# Shaping a nanobody against a NifU domain

The surface this nanobody covered was mostly a run of β-strands, with lysines and glutamines standing beside a greasy patch of leucine, valine and phenylalanine. It belongs to a eukaryotic NifU N-terminal domain protein, from a family involved in iron-sulfur cluster assembly. Every structure and outcome here was predicted by a model, and nothing was measured.

Target: MTFIHFCLTLFQGLVGAPACGDVMKLQIQVDPETGVITETKFKTFGCGSAIASSSVATEWIKGKHVDEVLNIKNTDIAAHLKLPPVKLHCSMLAEDAIHAAVSDWKVKQNATVNKVAIDQTL

Starting nanobody: QVQLVESGGGLVQAGGSLRLSCAASGFTDPIDLLWWYRQAPGKEREWVAAIQASGGGTWYADSVKGRFTISRDNAKNTVYLQMNSLKPEDTAVYYCNVDTEGKYKFGYDYWGQGTQVTVSA

The two are predicted to dock like this:
Amino acid sequence: MTFIHFCLTLFQGLVGAPACGDVMKLQIQVDPETGVITETKFKTFGCGSAIASSSVATEWIKGKHVDEVLNIKNTDIAAHLKLPPVKLHCSMLAEDAIHAAVSDWKVKQNATVNKVAIDQTL
Amino acid sequence: QVQLVESGGGLVQAGGSLRLSCAASGFTDPIDLLWWYRQAPGKEREWVAAIQASGGGTWYADSVKGRFTISRDNAKNTVYLQMNSLKPEDTAVYYCNVDTEGKYKFGYDYWGQGTQVTVSA
């Protein structure tokens, strides 16, 4: 049986706030040897505060290890952008997207490691 | 080759309806999201609606909620935008955009050439 030896490097989070109609798709590229986020891409469908929060979040996570980015909080983003209280949900969207992308990485990383180990024992 | 072809635009009176289509062909990667944008003269391009290819969700800009419906025919690889109760403010070039799901690098953003919608008072 041909084994799969390619490591997945692209992971994503898609999150939305149904009441506001906002949506963010965050994609991260992760170096499989270091766990460092090497590239980011986002698409945000929402207001200017949602776009700004997404832009700040993606700038802040680039170059960091996937474990480190979970320390970024919506309150940090909101404080940086000086968001008014009515716009705080926009920074939460960005935090949620980071968590979703990291969760995708963890799930796919575990599946990849298990598959490689199984193929090598045959 | 990858192609996105929009159609269904035209001139319509306020209160009228149009159905836009975006036919997708030549894709080798799985399509992840399909988006409709519009751009009015002298304005920045704006998001209108989005649909997950998986059928998981749809999203709409506040300005079009309740009037526009995005849908997909997976068998035809075609996305539709049903536009009802059209207003002069809806006048714009409408673009479809497709994201693909990449495994090893970012998927390309694919854009159509656009279809003109003009709503007269």
């Amino acid at each position: 049986m041909t084994f799969i030896h390619f490591c997945l490097t692209l992971f994503q989070g898609l999150v939305g706030a149904p009441a506001c109609g906002d949506v963010m798709k965050l994609q991260i590229q992760v170096d499989p040897e270091t766990g460092v986020i090497t590239e980011t891409k986002f698409k945000t469908f929402g207001c200017g505060s949602a776009i700004a929060s997404s832009s700040v979040a993606t700038e802040w996570i680039k170059g960091k290890h996937v474990d480190e980015v979970l320390n970024i909080k919506n309150t940090d983003i909101a404080a940086h952008l000086k968001l008014p209280p009515v716009k705080l949900h926009c920074s939460m969207l960005a935090e949620d997207a980071i968590h979703a992308a990291v969760s995708d990485w963890k799930v796919k990383q575990n599946a990849t490691v298990n598959k490689v180990a199984i193929d090598q024992t045959l | 080759q990858v192609q996105l072809v929009e159609s269904g635009g035209g001139l319509v009176q306020a209160g009228g309806s149009l159905r836009l289509s975006c036919a997708a062909s030549g894709f080798t990667d799985p399509i992840d999201l399909l988006w409709w944008y519009r751009q009015a003269p002298g304005k920045e391009r704006e998001w209108v609606a989005a649909i997950q290819a998986s059928g998981g969700g749809t999203w709409y800009a506040d300005s079009v909620k309740g009037r526009f419906t995005i849908s997909r025919d997976n068998a035809k690889n075609t996305v539709y935008l049903q536009m009802n109760s059209l207003k002069p403010e809806d006048t714009a070039v409408y673009y479809c955009n497709v994201d693909t799901e990449g495994k090893y690098k970012f998927g390309y953003d694919y854009w159509g050439q656009g279809t003109q919608v003009t709503v007269s008072a």

Numbering runs sequentially along each chain, with no antibody scheme. Each step tested substitutions in the incumbent, the best nanobody so far.

## Step 1: D99Y and E101Y

D99Y with E101Y, both in CDR3, scored below the starting design. D99 had formed salt bridges with target K25 and K43, while E101 only grazed the target. The model could not place the variant reliably, leaving its new contacts unknown.

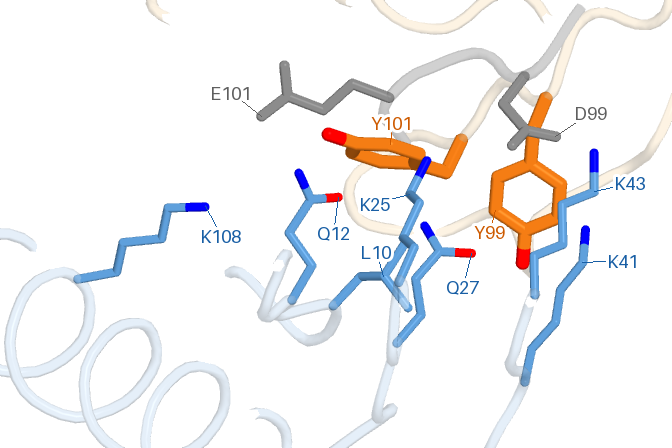
D99Y and E101Y overlaid on the earlier pose near target Q12, K25 and K43, with old side chains gray, new ones orange and target residues blue. Only one of the repeated predictions is pictured each time, with dashes for its possible hydrogen bonds; the text goes by what most predictions agree on, which may be fewer bonds.

## Step 2: W35Q and F106D

W35Q plus F106D was predicted to bind worse. CDR1's W35 had covered target V23, K43 and F45, and CDR3's F106 had lain across the strands around target L10 and K41. Small polar groups probably replaced those rings poorly, though no dependable pose emerged.

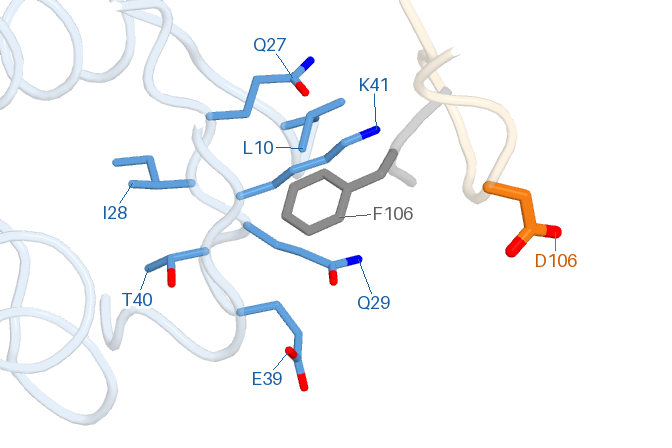
F106D overlaid on the earlier pose, near target L10, E39 and K41.

## Step 3: L33Q and D99W

L33Q and D99W also scored below the incumbent, with uncertain placement. CDR1's L33 had rested against target L14 and K25, so the pair removed a nonpolar contact along with D99's charge.

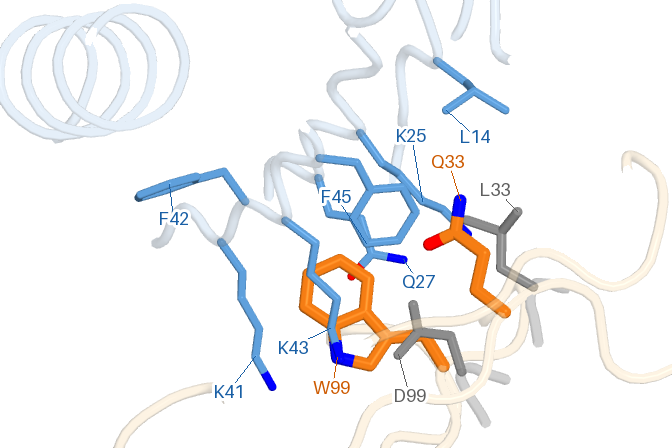
L33Q and D99W near target L14, K25 and K43.

## Step 4: D32Y, G102D and Y104L

With D32Y, G102D and Y104L, predicted binding was worse and the pose unresolved. CDR1's D32 had bonded to target Q12 and K25. In CDR3, G102 had brushed target L10, and Y104 had leaned on target F6, C7 and L8.

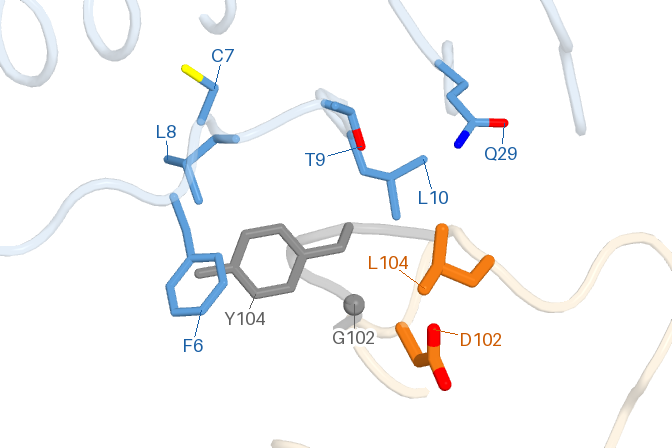
G102D and Y104L overlaid on the earlier pose, near target F6 through L10.

## Step 5: E101Y, F106W and G107F

E101Y, F106W and G107F scored above the incumbent and replaced it. Y101 settled against target Q12 and hydrogen-bonded to target K108, while W106 kept the phenylalanine's neighbors. F107 put a ring where there had been no side chain, against target K25, Q27, K41, F42 and K43, and added a backbone bond to Q27.

Lysine's long hydrocarbon stem makes a good seat for a ring. That extra burial plausibly outweighed the loss of binder K103's backbone bonds to target T9 and L10, though no substitution could be credited alone.

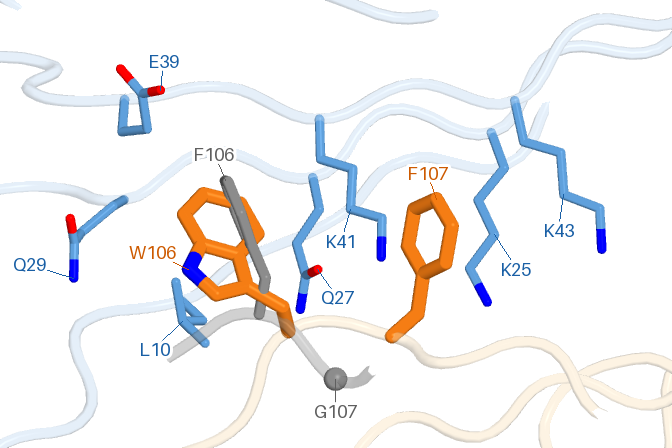
F106W and G107F among target L10, K25, Q27, K41 and K43.

## Step 6: D32E, D99Y and K105E

D32E, D99Y and K105E scored far below the new incumbent, without a trustworthy pose. Both aspartates had paired with target K25; CDR3's K105 had reached target Q27 through a backbone hydrogen bond.

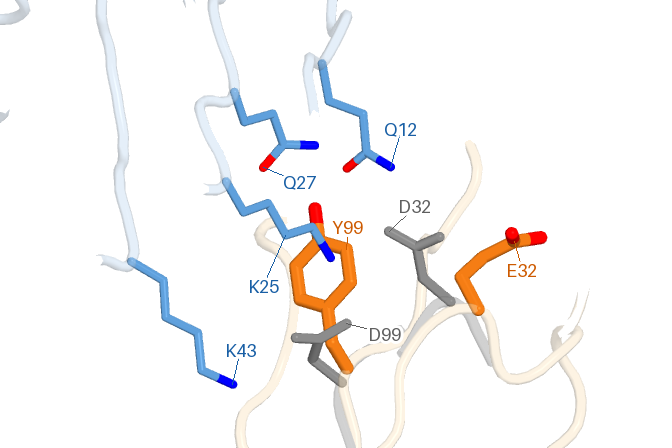
D32E and D99Y overlaid on the earlier pose, near target Q12, K25 and K43.

## Step 7: K103I, K105Q and W106Y

The CDR3 trio K103I, K105Q and W106Y was predicted to bind far worse. K103 had touched target L8, and W106 had spanned neighboring strands. Tyrosine's hydroxyl may have suited that site poorly, but the placement was too uncertain to tell.

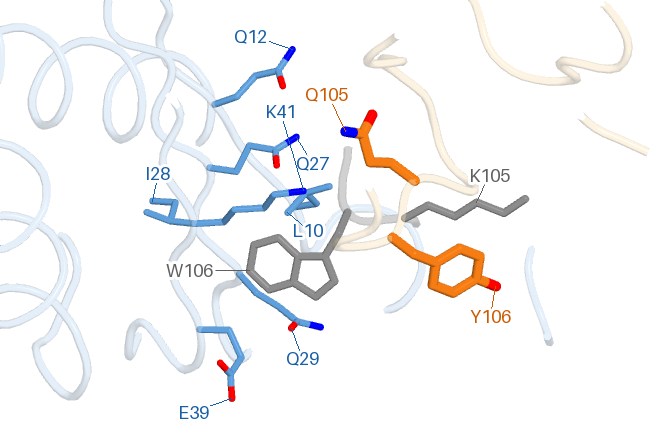
K105Q and W106Y near target L10, Q27, Q29 and K41.

## Step 8: T100S, Y108H and D109R

T100S, Y108H and D109R, again in CDR3, scored far lower and left the pose in doubt. T100 and Y108 had been marginal contacts, but D109 had formed a salt bridge with target K43. Arginine there may have brought repulsion instead.

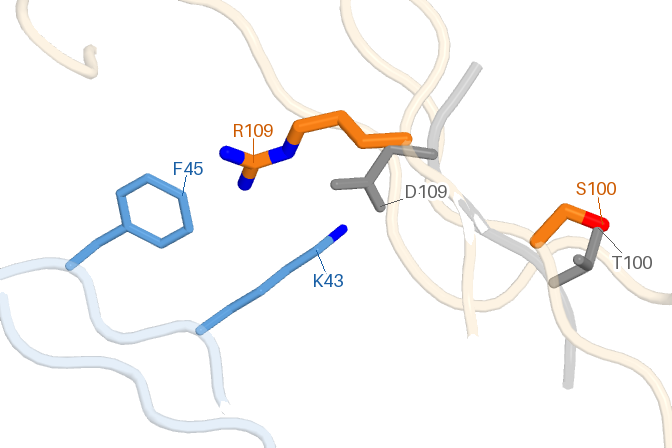
T100S and D109R with target K43 and F45.

## Step 9: D32R, L33T and D99V

For D32R, L33T and D99V, the model predicted far worse binding and found no convincing pose. Target K25 lost its acidic partners and gained a potentially repellent arginine, while threonine offered target L14 less nonpolar surface.

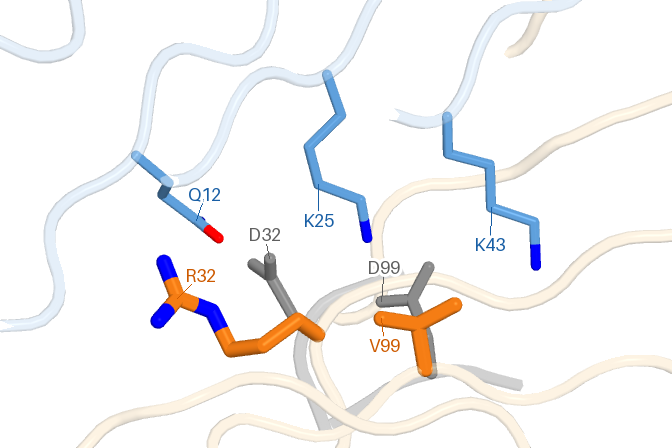
D32R and D99V near target Q12, K25 and K43.

## Step 10: A50M and D99Y

A50M with D99Y fell far below the incumbent. CDR2's A50 had made no lasting target contact, whereas D99 had bridged the target's lysines. Without a reliable pose, neither new side chain could be judged.

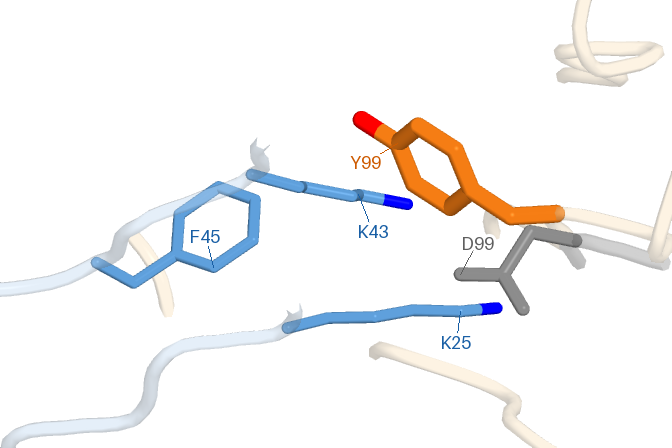
D99Y overlaid on the earlier pose, near target K25, K43 and F45.

## Step 11: W35V and D99Y

W35V with D99Y likewise scored far lower and could not be placed with confidence. The binder's W35 and D99 had both touched target K43, so this pair changed its surroundings in both shape and charge.

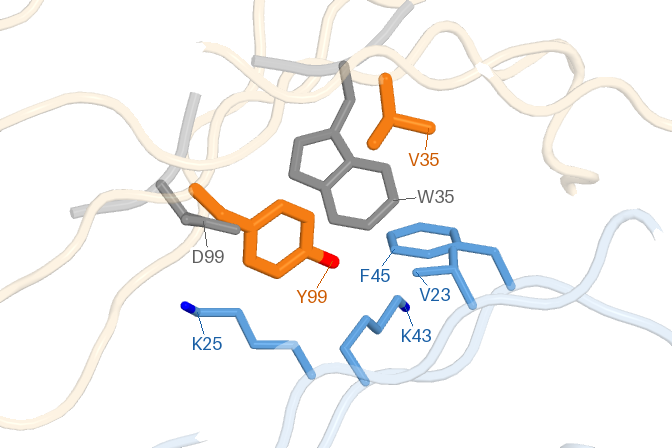
W35V and D99Y near target V23, K43 and F45.

## Step 12: D32W, W59F and D99W

D32W, W59F and D99W were predicted to bind far worse, with no settled pose. Bulky rings replaced the acids facing target K25, and CDR2's W59, which had covered target G16 and V23, shrank.

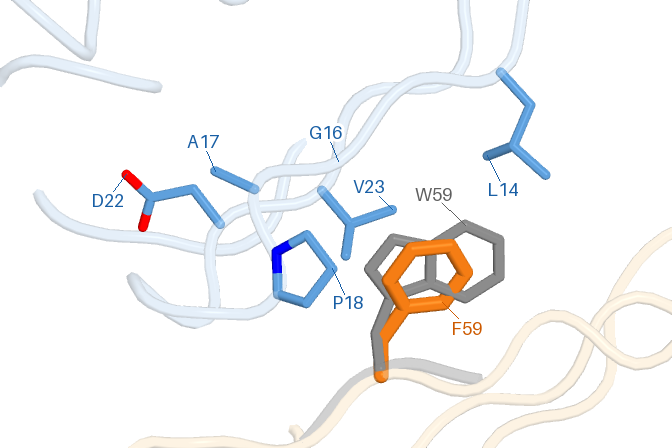
W59F overlaid on the earlier pose, near target G16, P18 and V23.

## Step 13: D32E and D99Y

D32E and D99Y scored far below the incumbent, again without a dependable pose. This was step 6 minus K105E, so the drop did not require that substitution. Even glutamate's preserved charge at 32 was insufficient in this pairing.

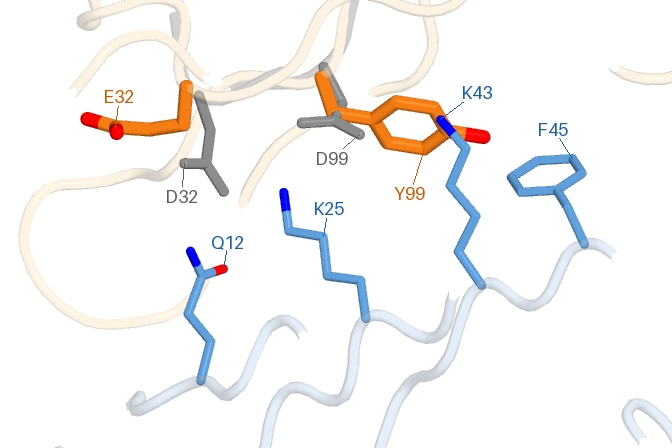
D32E and D99Y overlaid on the earlier pose, near target Q12, K25 and K43.

## Step 14: D32A, Y101W and K105N

Predicted binding was far worse with D32A, Y101W and K105N, and placement was unclear. Alanine could not make D32's salt bridge, and tryptophan lacked the hydroxyl Y101 could offer target K108. Either may have mattered.

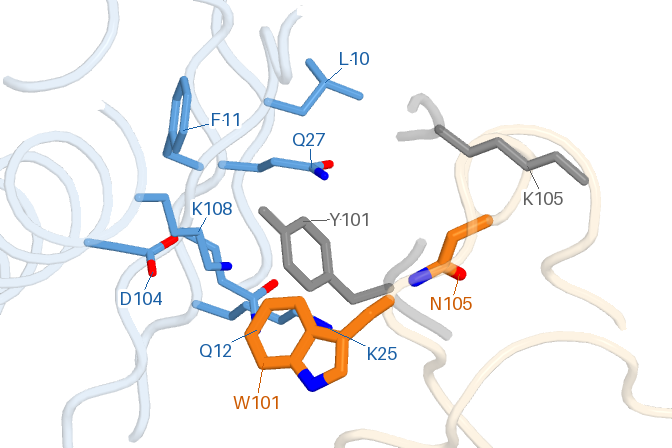
Y101W and K105N overlaid on the earlier pose, near target Q12, Q27 and K108.

## Step 15: Q52M, W59M and K103I

Q52M, W59M and K103I scored below the incumbent. In CDR2, M52 gave up glutamine's contact with target L14 and only skimmed V23, while M59 shifted from target G16 toward P18, G21, D22 and F45. I103 still touched target L8, and binder D99's bridge to target K25 disappeared. Methionine's wider reach apparently did not compensate for what was lost.

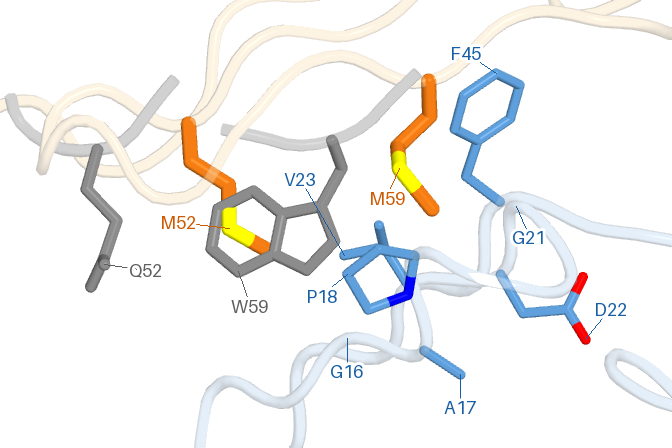
Q52M and W59M near target G16, P18, V23 and F45.

## Step 16: W35V, A50M and Y108K

W35V, A50M and Y108K were predicted to bind better and became the incumbent. V35 retained only target F45 from tryptophan's contacts, but M50 reached target V23 and F45, and binder L33 also met F45. The binder's new K108 made no consistent contact. Shrinking one side chain while lengthening another may have fitted the greasy patch more snugly.

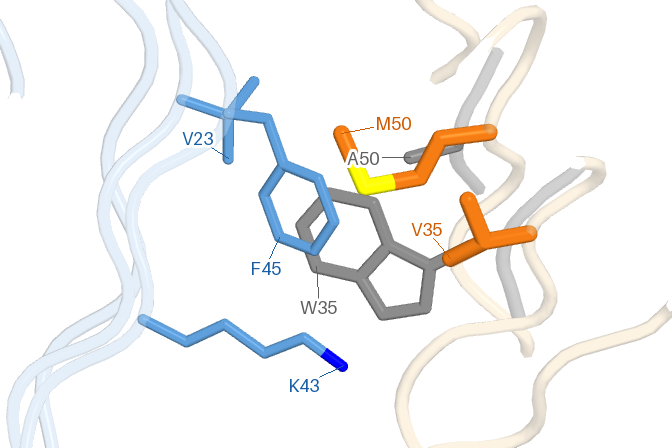
W35V and A50M beside target V23, K43 and F45.

## Step 17: D99Y and K105E

D99Y with K105E scored far above the incumbent and took its place. D99, by then bridging only target K43, became a ring lying against K43 and F45. E105 kept the backbone bond to target Q27, and binder Y101 gained hydrogen bonds to target Q12 and K25. Binder N97 and D109 lost their polar links to K43, and D32 its bond to Q12.

Every earlier variant with D99Y had lost, including those with A50M or W35V separately. Perhaps V35 and M50 together made a suitable pocket for tyrosine, although E105 and the binder's K108 could also have contributed.

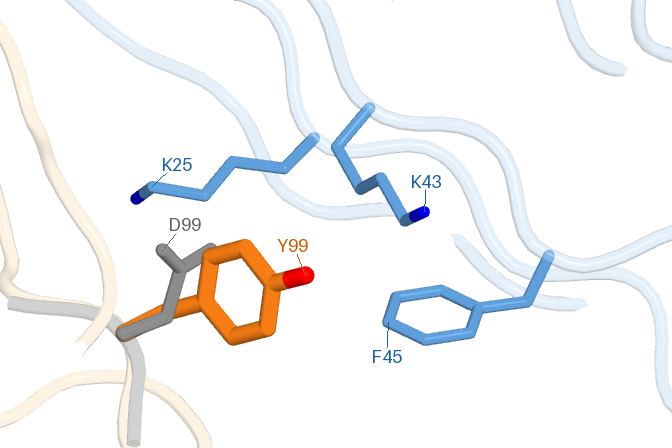
D99Y near target K25, K43 and F45.

## Step 18: Y99D and F107D

Y99D and F107D were predicted to bind far worse. D99 recovered its salt bridge to target K43, as did D109, and D107 paired with target K25. However, both rings' broad contacts vanished, along with backbone bonds from binder Y101 and G102. Here, charge pairing seemed a poor substitute for burial.

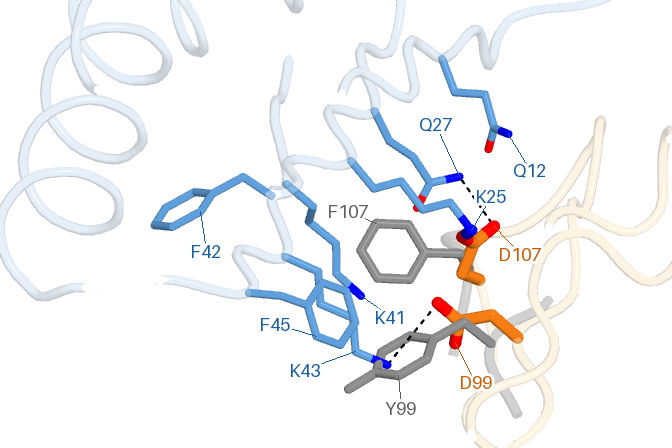
Y99D and F107D among target K25, Q27, K43 and F45.

## The best design

The step 17 design was the best overall, scoring far above the start with a confidently predicted interface. It carried W35V, A50M, D99Y, E101Y, K105E, F106W, G107F and Y108K.

Final nanobody: QVQLVESGGGLVQAGGSLRLSCAASGFTDPIDLLVWYRQAPGKEREWVAMIQASGGGTWYADSVKGRFTISRDNAKNTVYLQMNSLKPEDTAVYYCNVYTYGKYEWFKDYWGQGTQVTVSA

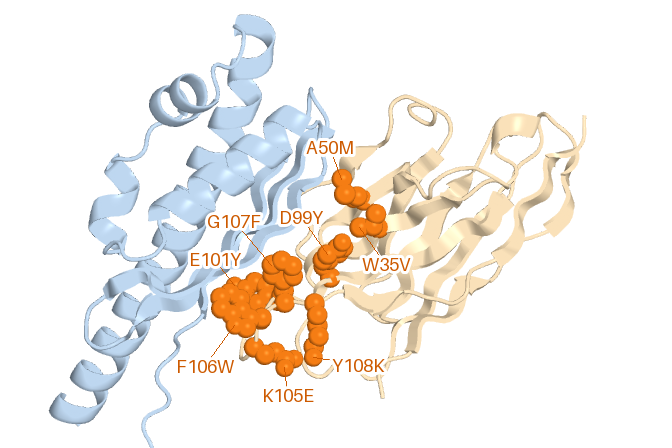
The final complex, with the target pale blue, the binder pale orange and changed side chains as orange spheres.

## What this target wants

The predictions favored aromatic CDR3 side chains across the target's strands: Y99 against K43 and F45, Y101 against Q12, W106 between L10 and K41, and F107 over the lysine stems. Backbone hydrogen bonds to target K25, Q27 and K41 accompanied them.

Around target L14, V23 and F45, the model favored a fitted nonpolar group of binder L33, V35, framework W47, M50 and W59, with Q52 alongside. Tyrosine at 99 succeeded only with V35 and M50 both present. Binder D32 remained the acidic partner for target K25, and every variant replacing it lost, though always with other substitutions.

The predictions argued against trading the rings at 99 and 107 for acids merely because lysines were nearby. More tentatively, they disfavored polar side chains at 33, 35 and 106, and positive charges at 32 and 109.